The target is a MobV family relaxase from Pandoraea nosoerga, possibly a single domain of the protein.

Target sequence: MYCIAGFEKVKSTLEFSQMANHNFRLHLTKEESKRIDSSRSHLNRILLNPLEVDTKKSGDLNKKIQDYYLKNEVQVKEDSVLAVDMVLTTSPEFFQDGNLKDGATWHKNGRIRPEYQKKIDEWVVTQMDFVKNLFGESAIKMAVLHLDETTPHIHIILTPEQTKVLKYKNQFGNLVKLLPP

Starting binder, a 74-residue minibinder: MSEIEEAIRKASEEIEKAPPDEELEKLTQPLAIQLAAILLDESGDSGRVTVRVEVEKVETEDGERYRLKVEIYR

Structure prediction before any mutation:
Amino acid sequence: MYCIAGFEKVKSTLEFSQMANHNFRLHLTKEESKRIDSSRSHLNRILLNPLEVDTKKSGDLNKKIQDYYLKNEVQVKEDSVLAVDMVLTTSPEFFQDGNLKDGATWHKNGRIRPEYQKKIDEWVVTQMDFVKNLFGESAIKMAVLHLDETTPHIHIILTPEQTKVLKYKNQFGNLVKLLPP
Amino acid sequence: MSEIEEAIRKASEEIEKAPPDEELEKLTQPLAIQLAAILLDESGDSGRVTVRVEVEKVETEDGERYRLKVEIYR
């Protein structure tokens, strides 16, 4: 059993739009559509949306974050990182019956199987708590739970104006800061 | 590099004390996030990093022990 954390810097308006389209299931490419079970996209959930982004408009996340930077006097240079998209998931075995010989999975017929609902809900709370403890809740500008692919995962959009040194302790040590300016 | 090595060393010490499998996620996920954040700061051209952390059971002369397997992708 394993855990995964992935980070990707978003450096341009184009990359921002592509990330937002993917994360909000807008204008999916044919390749993306192959990996997404559209019958389950209604299960996806916005976990945090402090800037009140309209997730049905592909440009609104970028707009709201840029407005936030202006209001807080954050300097955005031409080569600045505009945001970080973080993905969190764990190995499929965490969300599956240990007895996989009958093809048991955490979902069936476009719905979460009842025996996995509590496990997914608790996993989501735990993941969000890790991120809040590591980066502070104010760094999170959007969080989306995806339940329409093979394995549940969370996308978390972090702002790099947290370039002030964030000193933070966890059970493994300290993280000095998320991103350089 | 020493920051990454120290984080892994501390996590390995805690894993040796770790209770059953469900508690191992509470140790491995924060480590994966911490390592990914550190490595993203150092990432150069790609601007992307993925970290996978797995706990392995290893048989030793003193019985079962736990070891971290850390994989980094750019």
């Amino acid at each position: 059993m394993y855990c995964i954390a992935g980070f990707e810097k978003v450096k341009s308006t184009l990359e921002f739009s592509q990330m937002a389209n993917h994360n909000f299931r807008l204008h999916l490419t044919k390749e993306e559509s192959k990996r997404i079970d559209s019958s389950r996209s209604h299960l996806n959930r916005i976990l945090l949306n402090p800037l009140e982004v309209d997730t049905k408009k592909s440009g609104d996340l970028n707009k709201k974050i840029q407005d936030y930077y202006l209001k807080n006097e954050v300097q955005v240079k031409e080569d600045s990182v505009l945001a970080v998209d973080m993905v969190l998931t764990t190995s499929p075995e965490f969300f599956q019956d240990g007895n996989l010989k009958d093809g048991a999975t955490w979902h069936k017929n476009g719905r979460i199987r009842p025996e996995y609902q509590k496990k997914i809900d608790e996993w989501v709370v735990t993941q969000m708590d890790f991120v809040k403890n590591l980066f502070g809740e104010s760094a999170i500008k959007m969080a989306v739970l995806h339940l329409d692919e093979t394995t549940p995962h969370i996308h978390i959009i972090l702002t790099p104006e947290q370039t002030k040194v964030l000193k933070y302790k966890n059970q493994f040590g300290n993280l000095v800061k998320l991103l350089p300016p | 590099m020493s920051e990454i090595e120290e984080a892994i060393r501390k996590a390995s010490e805690e894993i040796e004390k770790a209770p059953p499998d469900e508690e191992l996620e509470k140790l491995t996920q924060p480590l994966a996030i911490q390592l990914a954040a550190i490595l993203l700061d150092e990432s150069g051209d790609s601007g992307r990093v993925t970290v996978r952390v797995e706990v392995e059971k290893v048989e030793t002369e003193d019985g079962e022990r736990y070891r971290l397997k850390v994989e980094i992708y750019r």

The site combines the target's N-terminal strand with a largely hydrophobic surface that includes Leu88, Phe130, Leu134 and Phe135. The binder's first strand pairs with the target strand through backbone hydrogen bonds, and its second helix lies on the neighbouring surface. Every structure and binding outcome here is computed, not measured. Each mutant is made from the best design so far, called the template.

## Mutant 1: R52H, V53I

For the R52H/V53I mutant, predicted affinity stays about level with the template. Binder His52 keeps the arginine's contact with target Ile4 but loses Tyr2. Ile53 retains the backbone hydrogen bond to target Cys3, which needs no particular side chain. The pose shifts, and neither substitution is kept.

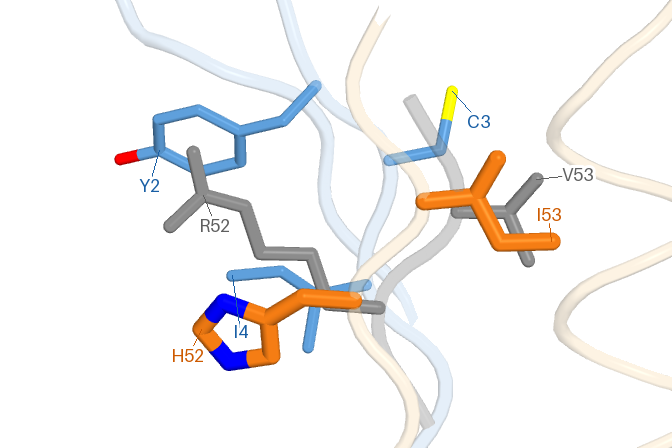
R52H and V53I near target Tyr2, Cys3 and Ile4, with old side chains gray, new ones orange and target residues blue. Dashes in these pictures mark polar contacts in a single prediction; the text counts only contacts that most of the models share.

## Mutant 2: D41Y, V51W

With D41Y and V51W, the binder likely ranks far below the template, and no reliable pose emerges. In the template, binder Asp41 only grazes target residues 177–179, while Val51 pairs with target Ala5. A bulky tryptophan might disrupt that pairing, but the tyrosine could also contribute. Both are dropped.

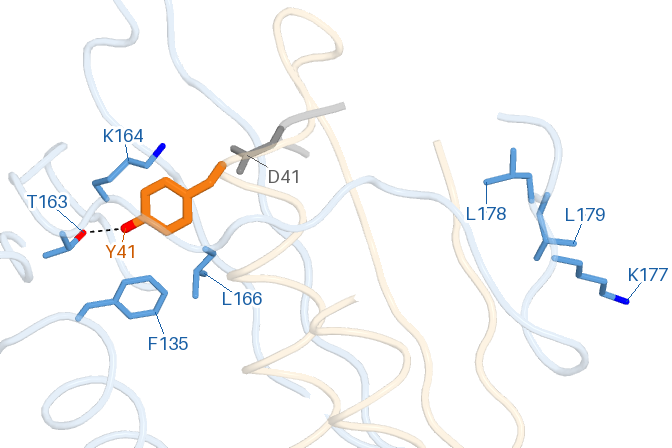
D41Y with target Phe135, Lys177, Leu178 and Leu179.

## Mutant 3: E25L, D41A

Predicted binding by the E25L/D41A mutant surpasses that of the template. Binder position 25 trades a hydrogen bond to target Gln127 for nonpolar contact with Phe94, and Ala41 makes no lasting contact. Binder Val55 extends the strand pairing to target Met1. Covering Phe94 or shedding negative charge may help, though the substitutions are not separated. This becomes the template.

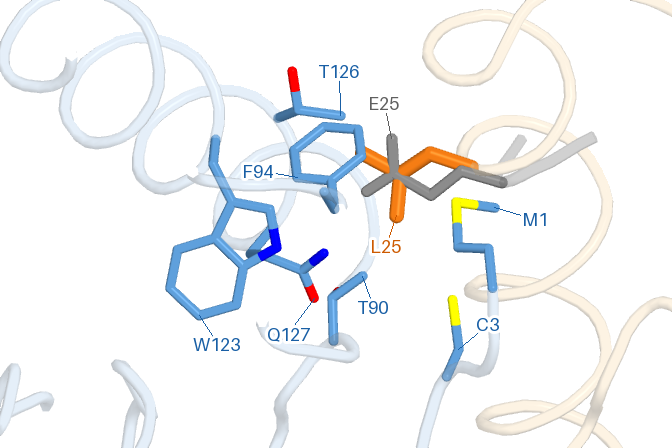
E25L with target Thr90, Phe94, Trp123 and Gln127.

## Mutant 4: I4K, K26Y, V51W

For I4K/K26Y/V51W, predicted affinity falls far below the template, again without a dependable pose. Binder Ile4 has no stable target contact in the template, and Lys26 only brushes target Phe130. V51W is shared with mutant 2, making it the likeliest cause, although it is never tested alone. The template stays.

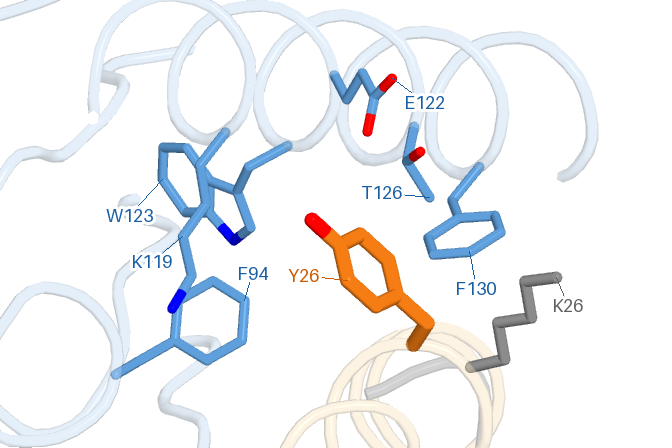
K26Y with target Glu122, Trp123, Thr126 and Phe130.

## Mutant 5: D21E, L25H

With D21E and L25H, the binder likely ranks above the template. Binder Asp21 lies against target Met1 and Phe94, whereas Glu21 only skims Met1. His25 replaces leucine against Phe94, and binder Lys26 gains contact with target Phe130. A histidine ring can suit an aromatic neighbour, but these contacts do not clearly explain the gain. Both substitutions carry forward.

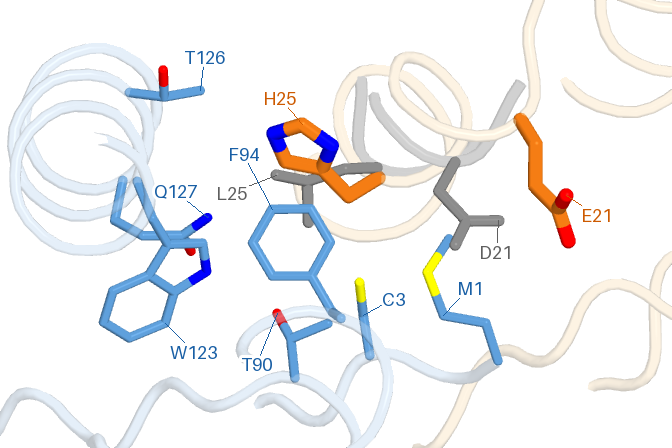
L25H and D21E with target Met1, Thr90 and Phe94.

## Mutant 6: T28V, P30N, V49Q

Modelled binding by T28V/P30N/V49Q exceeds that of the template. Binder Val28 offers target Cys3 a less polar neighbour, and Asn30 still meets target Phe130 while removing a proline that may strain the helix. Gln49 keeps its backbone bond to target Phe7 and now also rests against it.

Binder His25 additionally reaches target Met1 and Cys3 and hydrogen-bonds to Thr90, while some contacts with Phe130 and Leu134 are lost. No single substitution can be credited, and all three enter the template.

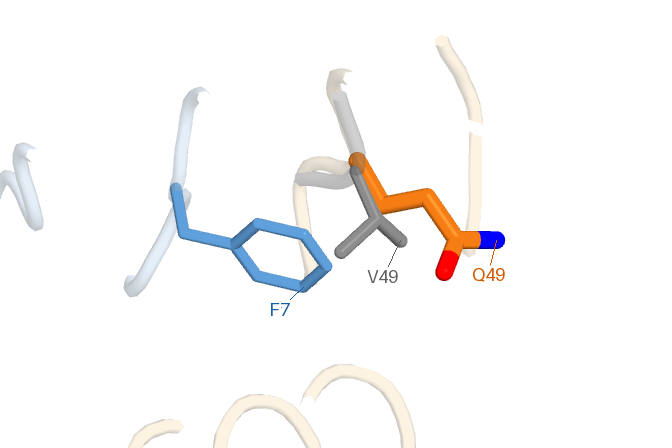
V49Q beside target Phe7.

## Mutant 7: Q29S, G47D

For Q29S/G47D, predicted affinity is roughly unchanged. Binder Gln29 hydrogen-bonds to target Trp123 and the Ile4 backbone; the shorter serine loses both but bonds to Gln127. In the binder's loop, Asp47 keeps the backbone bond to target Lys9 and adds a salt bridge to Lys11. The pose shifts, and the template stays.

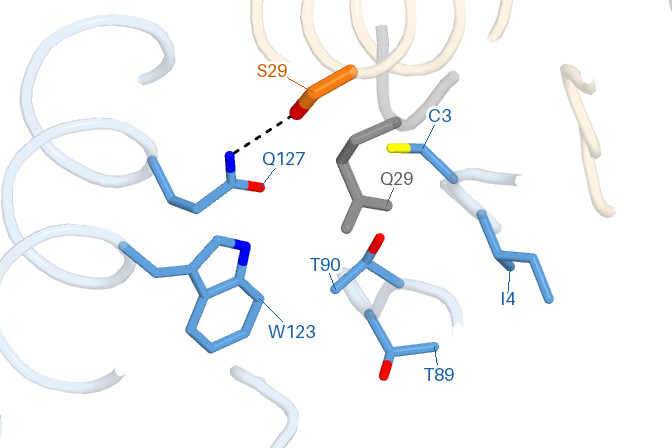
Q29S with target Cys3, Ile4, Trp123 and Gln127.

## Mutant 8: E6R, Q29S

With E6R and Q29S, the binder likely ranks alongside the template. Position 6, in the binder's first helix, has no persistent target contact with either charge. Ser29 again touches target Cys3 and bonds to Gln127, suggesting that a small neutral polar residue suffices here. Neither is kept.

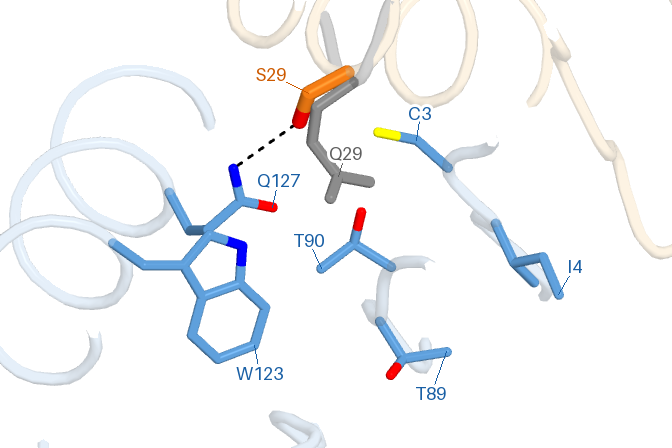
Q29S among target Cys3, Thr90, Trp123 and Gln127.

## Mutant 9: A41L, S43N, E54M

Predicted binding by A41L/S43N/E54M resembles that of the template. Binder position 41 exchanges contact with target Val176 for Tyr168, loop residue 43 remains peripheral, and Met54 meets target Tyr2 as the glutamate does. The added hydrophobicity brings no evident benefit, and the template stays.

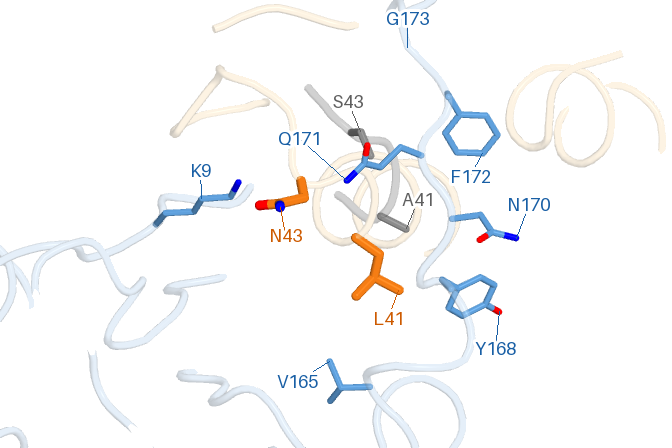
A41L and S43N with target Lys9, Tyr168, Asn170 and Gln171.

## Mutant 10: H25Q, Q29D, Q49V

For H25Q/Q29D/Q49V, predicted affinity drops far below the template. Binder Gln25 loses target Cys3 but keeps Met1, Phe94 and the Thr90 hydrogen bond, and Val49 preserves the contacts with target Phe7. Asp29 swaps bonds to target Ile4 and Trp123 for Thr90 and Gln127. Serine loses the same bonds without an evident penalty, so the cost may lie in burying a negative charge. All three are dropped.

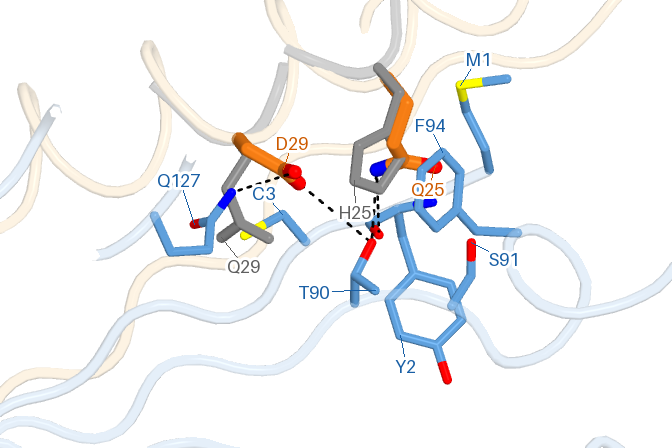
H25Q and Q29D with target Cys3, Thr90, Phe94 and Gln127.

## Mutant 11: G47D, E54T

With G47D and E54T, the binder likely ranks level with the template. Binder Asp47 again forms a salt bridge with target Lys11, and Thr54 maintains contact with target Tyr2. The bridge may be too exposed to water to add much. Neither is kept.

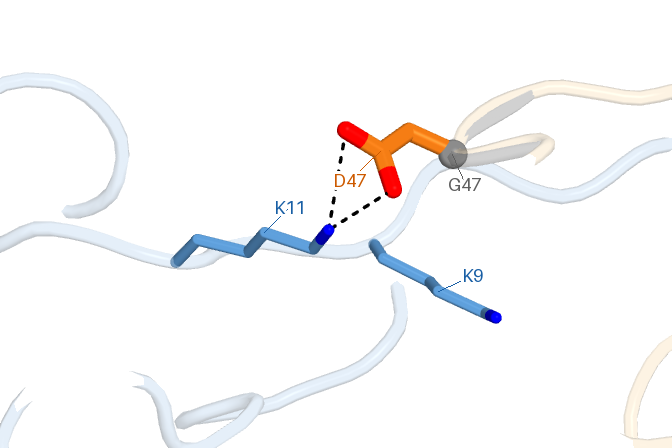
G47D with target Lys9 and Lys11.

## Mutant 12: R48W, Q49Y

Computed binding by R48W/Q49Y is similar to that of the template. Binder Arg48 lies against target Glu8, whereas tryptophan spreads across Gly6, Phe7, Glu8, Asp85 and Val87 and hydrogen-bonds to Glu8. Tyr49 retains the contacts with Phe7. Binder Gly47 loses its backbone bond to target Lys9, while Leu40 and Ser43 bond there instead. Broader contact brings no clear gain, and the template stays.

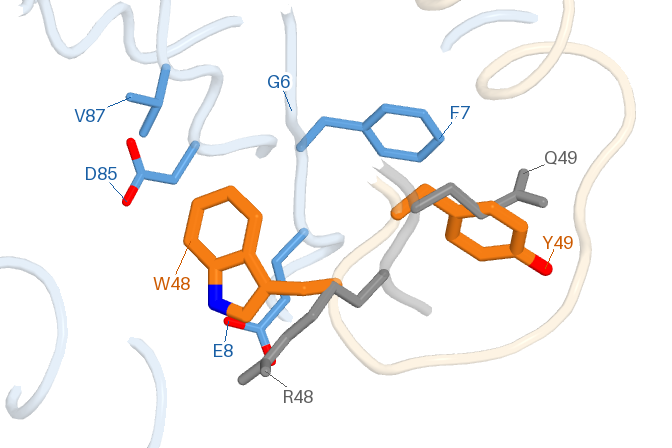
R48W and Q49Y with target Gly6, Phe7, Glu8, Asp85 and Val87.

## Mutant 13: V28I, A41I

For V28I/A41I, predicted affinity holds about steady. The larger binder Ile28 reaches target Met1 and Tyr2 as well as Cys3, while Ile41 loses the alanine's contact with target Val176. The pose shifts and binder Ala32 leaves Cys3, so gains and losses may cancel. Neither is kept.

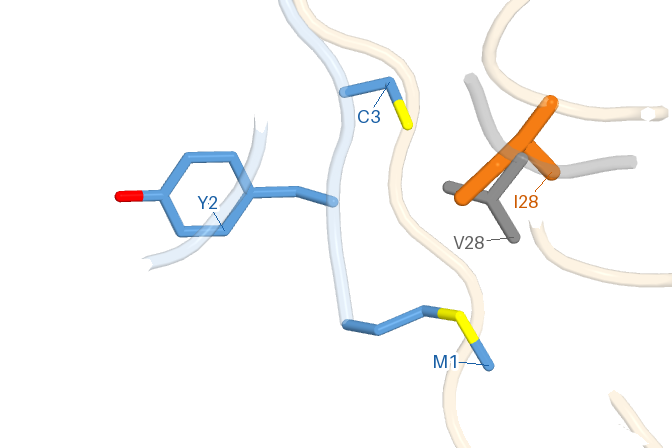
V28I with target Met1, Tyr2 and Cys3.

## Mutant 14: H25Q, A41E, Q49V

With H25Q, A41E and Q49V, the binder likely ranks close to the template, which stays. In a shifted pose, binder Gln25 touches target Met1, Phe94 and Trp123 and bonds to Thr90 and Gln127. Glu41 loses target Val176, and Val49 keeps only its backbone bond to target Phe7. H25Q and Q49V also occur in mutant 10, so their tolerance here points to Q29D as the probable cause of that drop.

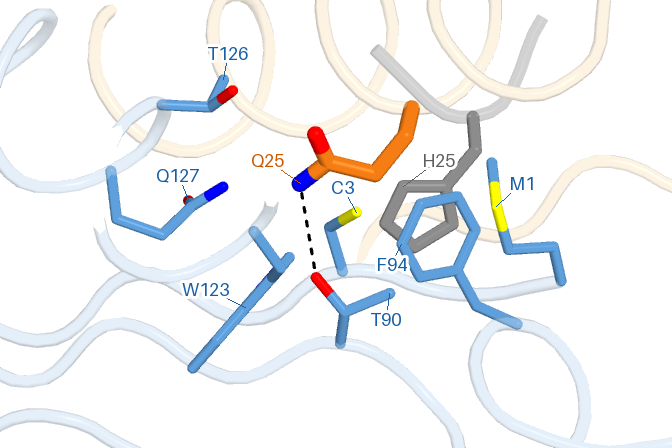
H25Q with target Met1, Thr90, Phe94, Trp123 and Gln127.

## Mutant 15: L40M, G47D

Predicted binding by L40M/G47D is comparable to that of the template. Like leucine, binder Met40 contacts target Phe7, Val84 and Phe172, and its flexible chain also reaches Met86, Phe135 and Leu158. Asp47 repeats the salt bridge to target Lys11. Leucine may already fill this hydrophobic pocket adequately, and neither substitution is kept.

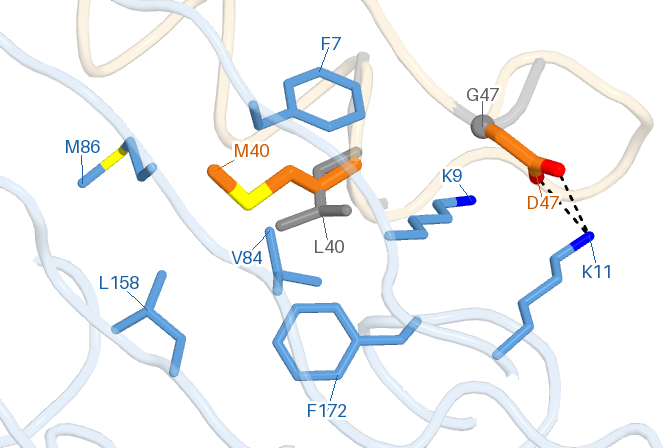
L40M and G47D with target Phe7, Lys11, Val84, Met86 and Phe172.

## What the target wants

The best design is mutant 6, which carries D21E, E25H, T28V, P30N, D41A and V49Q. It has a confidently modelled interface and is predicted to bind far better than the starting design.

Final sequence: MSEIEEAIRKASEEIEKAPPEEELHKLVQNLAIQLAAILLAESGDSGRQTVRVEVEKVETEDGERYRLKVEIYR

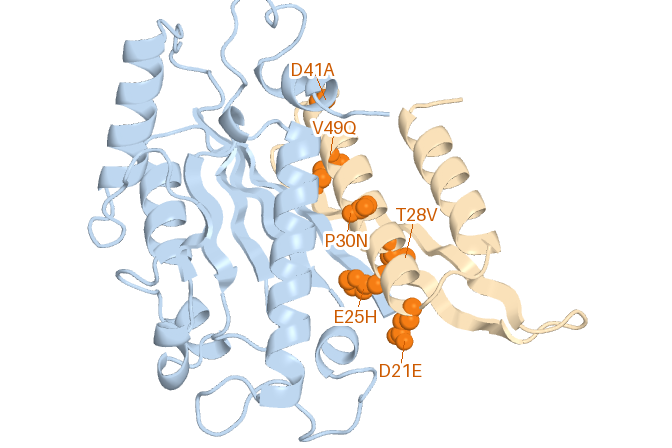
The final complex, with the target pale blue, the binder pale orange and side chains that differ from the start as orange spheres.

The predictions favor a binder strand whose backbone, at positions 47, 49, 51, 53 and 55, pairs with target Lys9, Phe7, Ala5, Cys3 and Met1. Side chains along it can vary, but valine is the safer choice at 51, since both tryptophan mutants lose a reliable pose.

On the binder's helix, the favored design places nonpolar residues at 28 and 32 against target Cys3, Ile33 against Leu88 and Phe130, Ala37 against Leu134 and Phe135, and leucine at 40 near Phe7 and Val84, where methionine also fits. Position 25 suits histidine or glutamine, which can both cover target Phe94 and bond to Thr90. Position 30 holds asparagine in place of proline, though that change is never isolated. Position 29 suits neutral polar glutamine or serine, and aspartate is best avoided there. Extra bulk at 41 or 48 and a salt bridge from 47 bring no clear predicted advantage.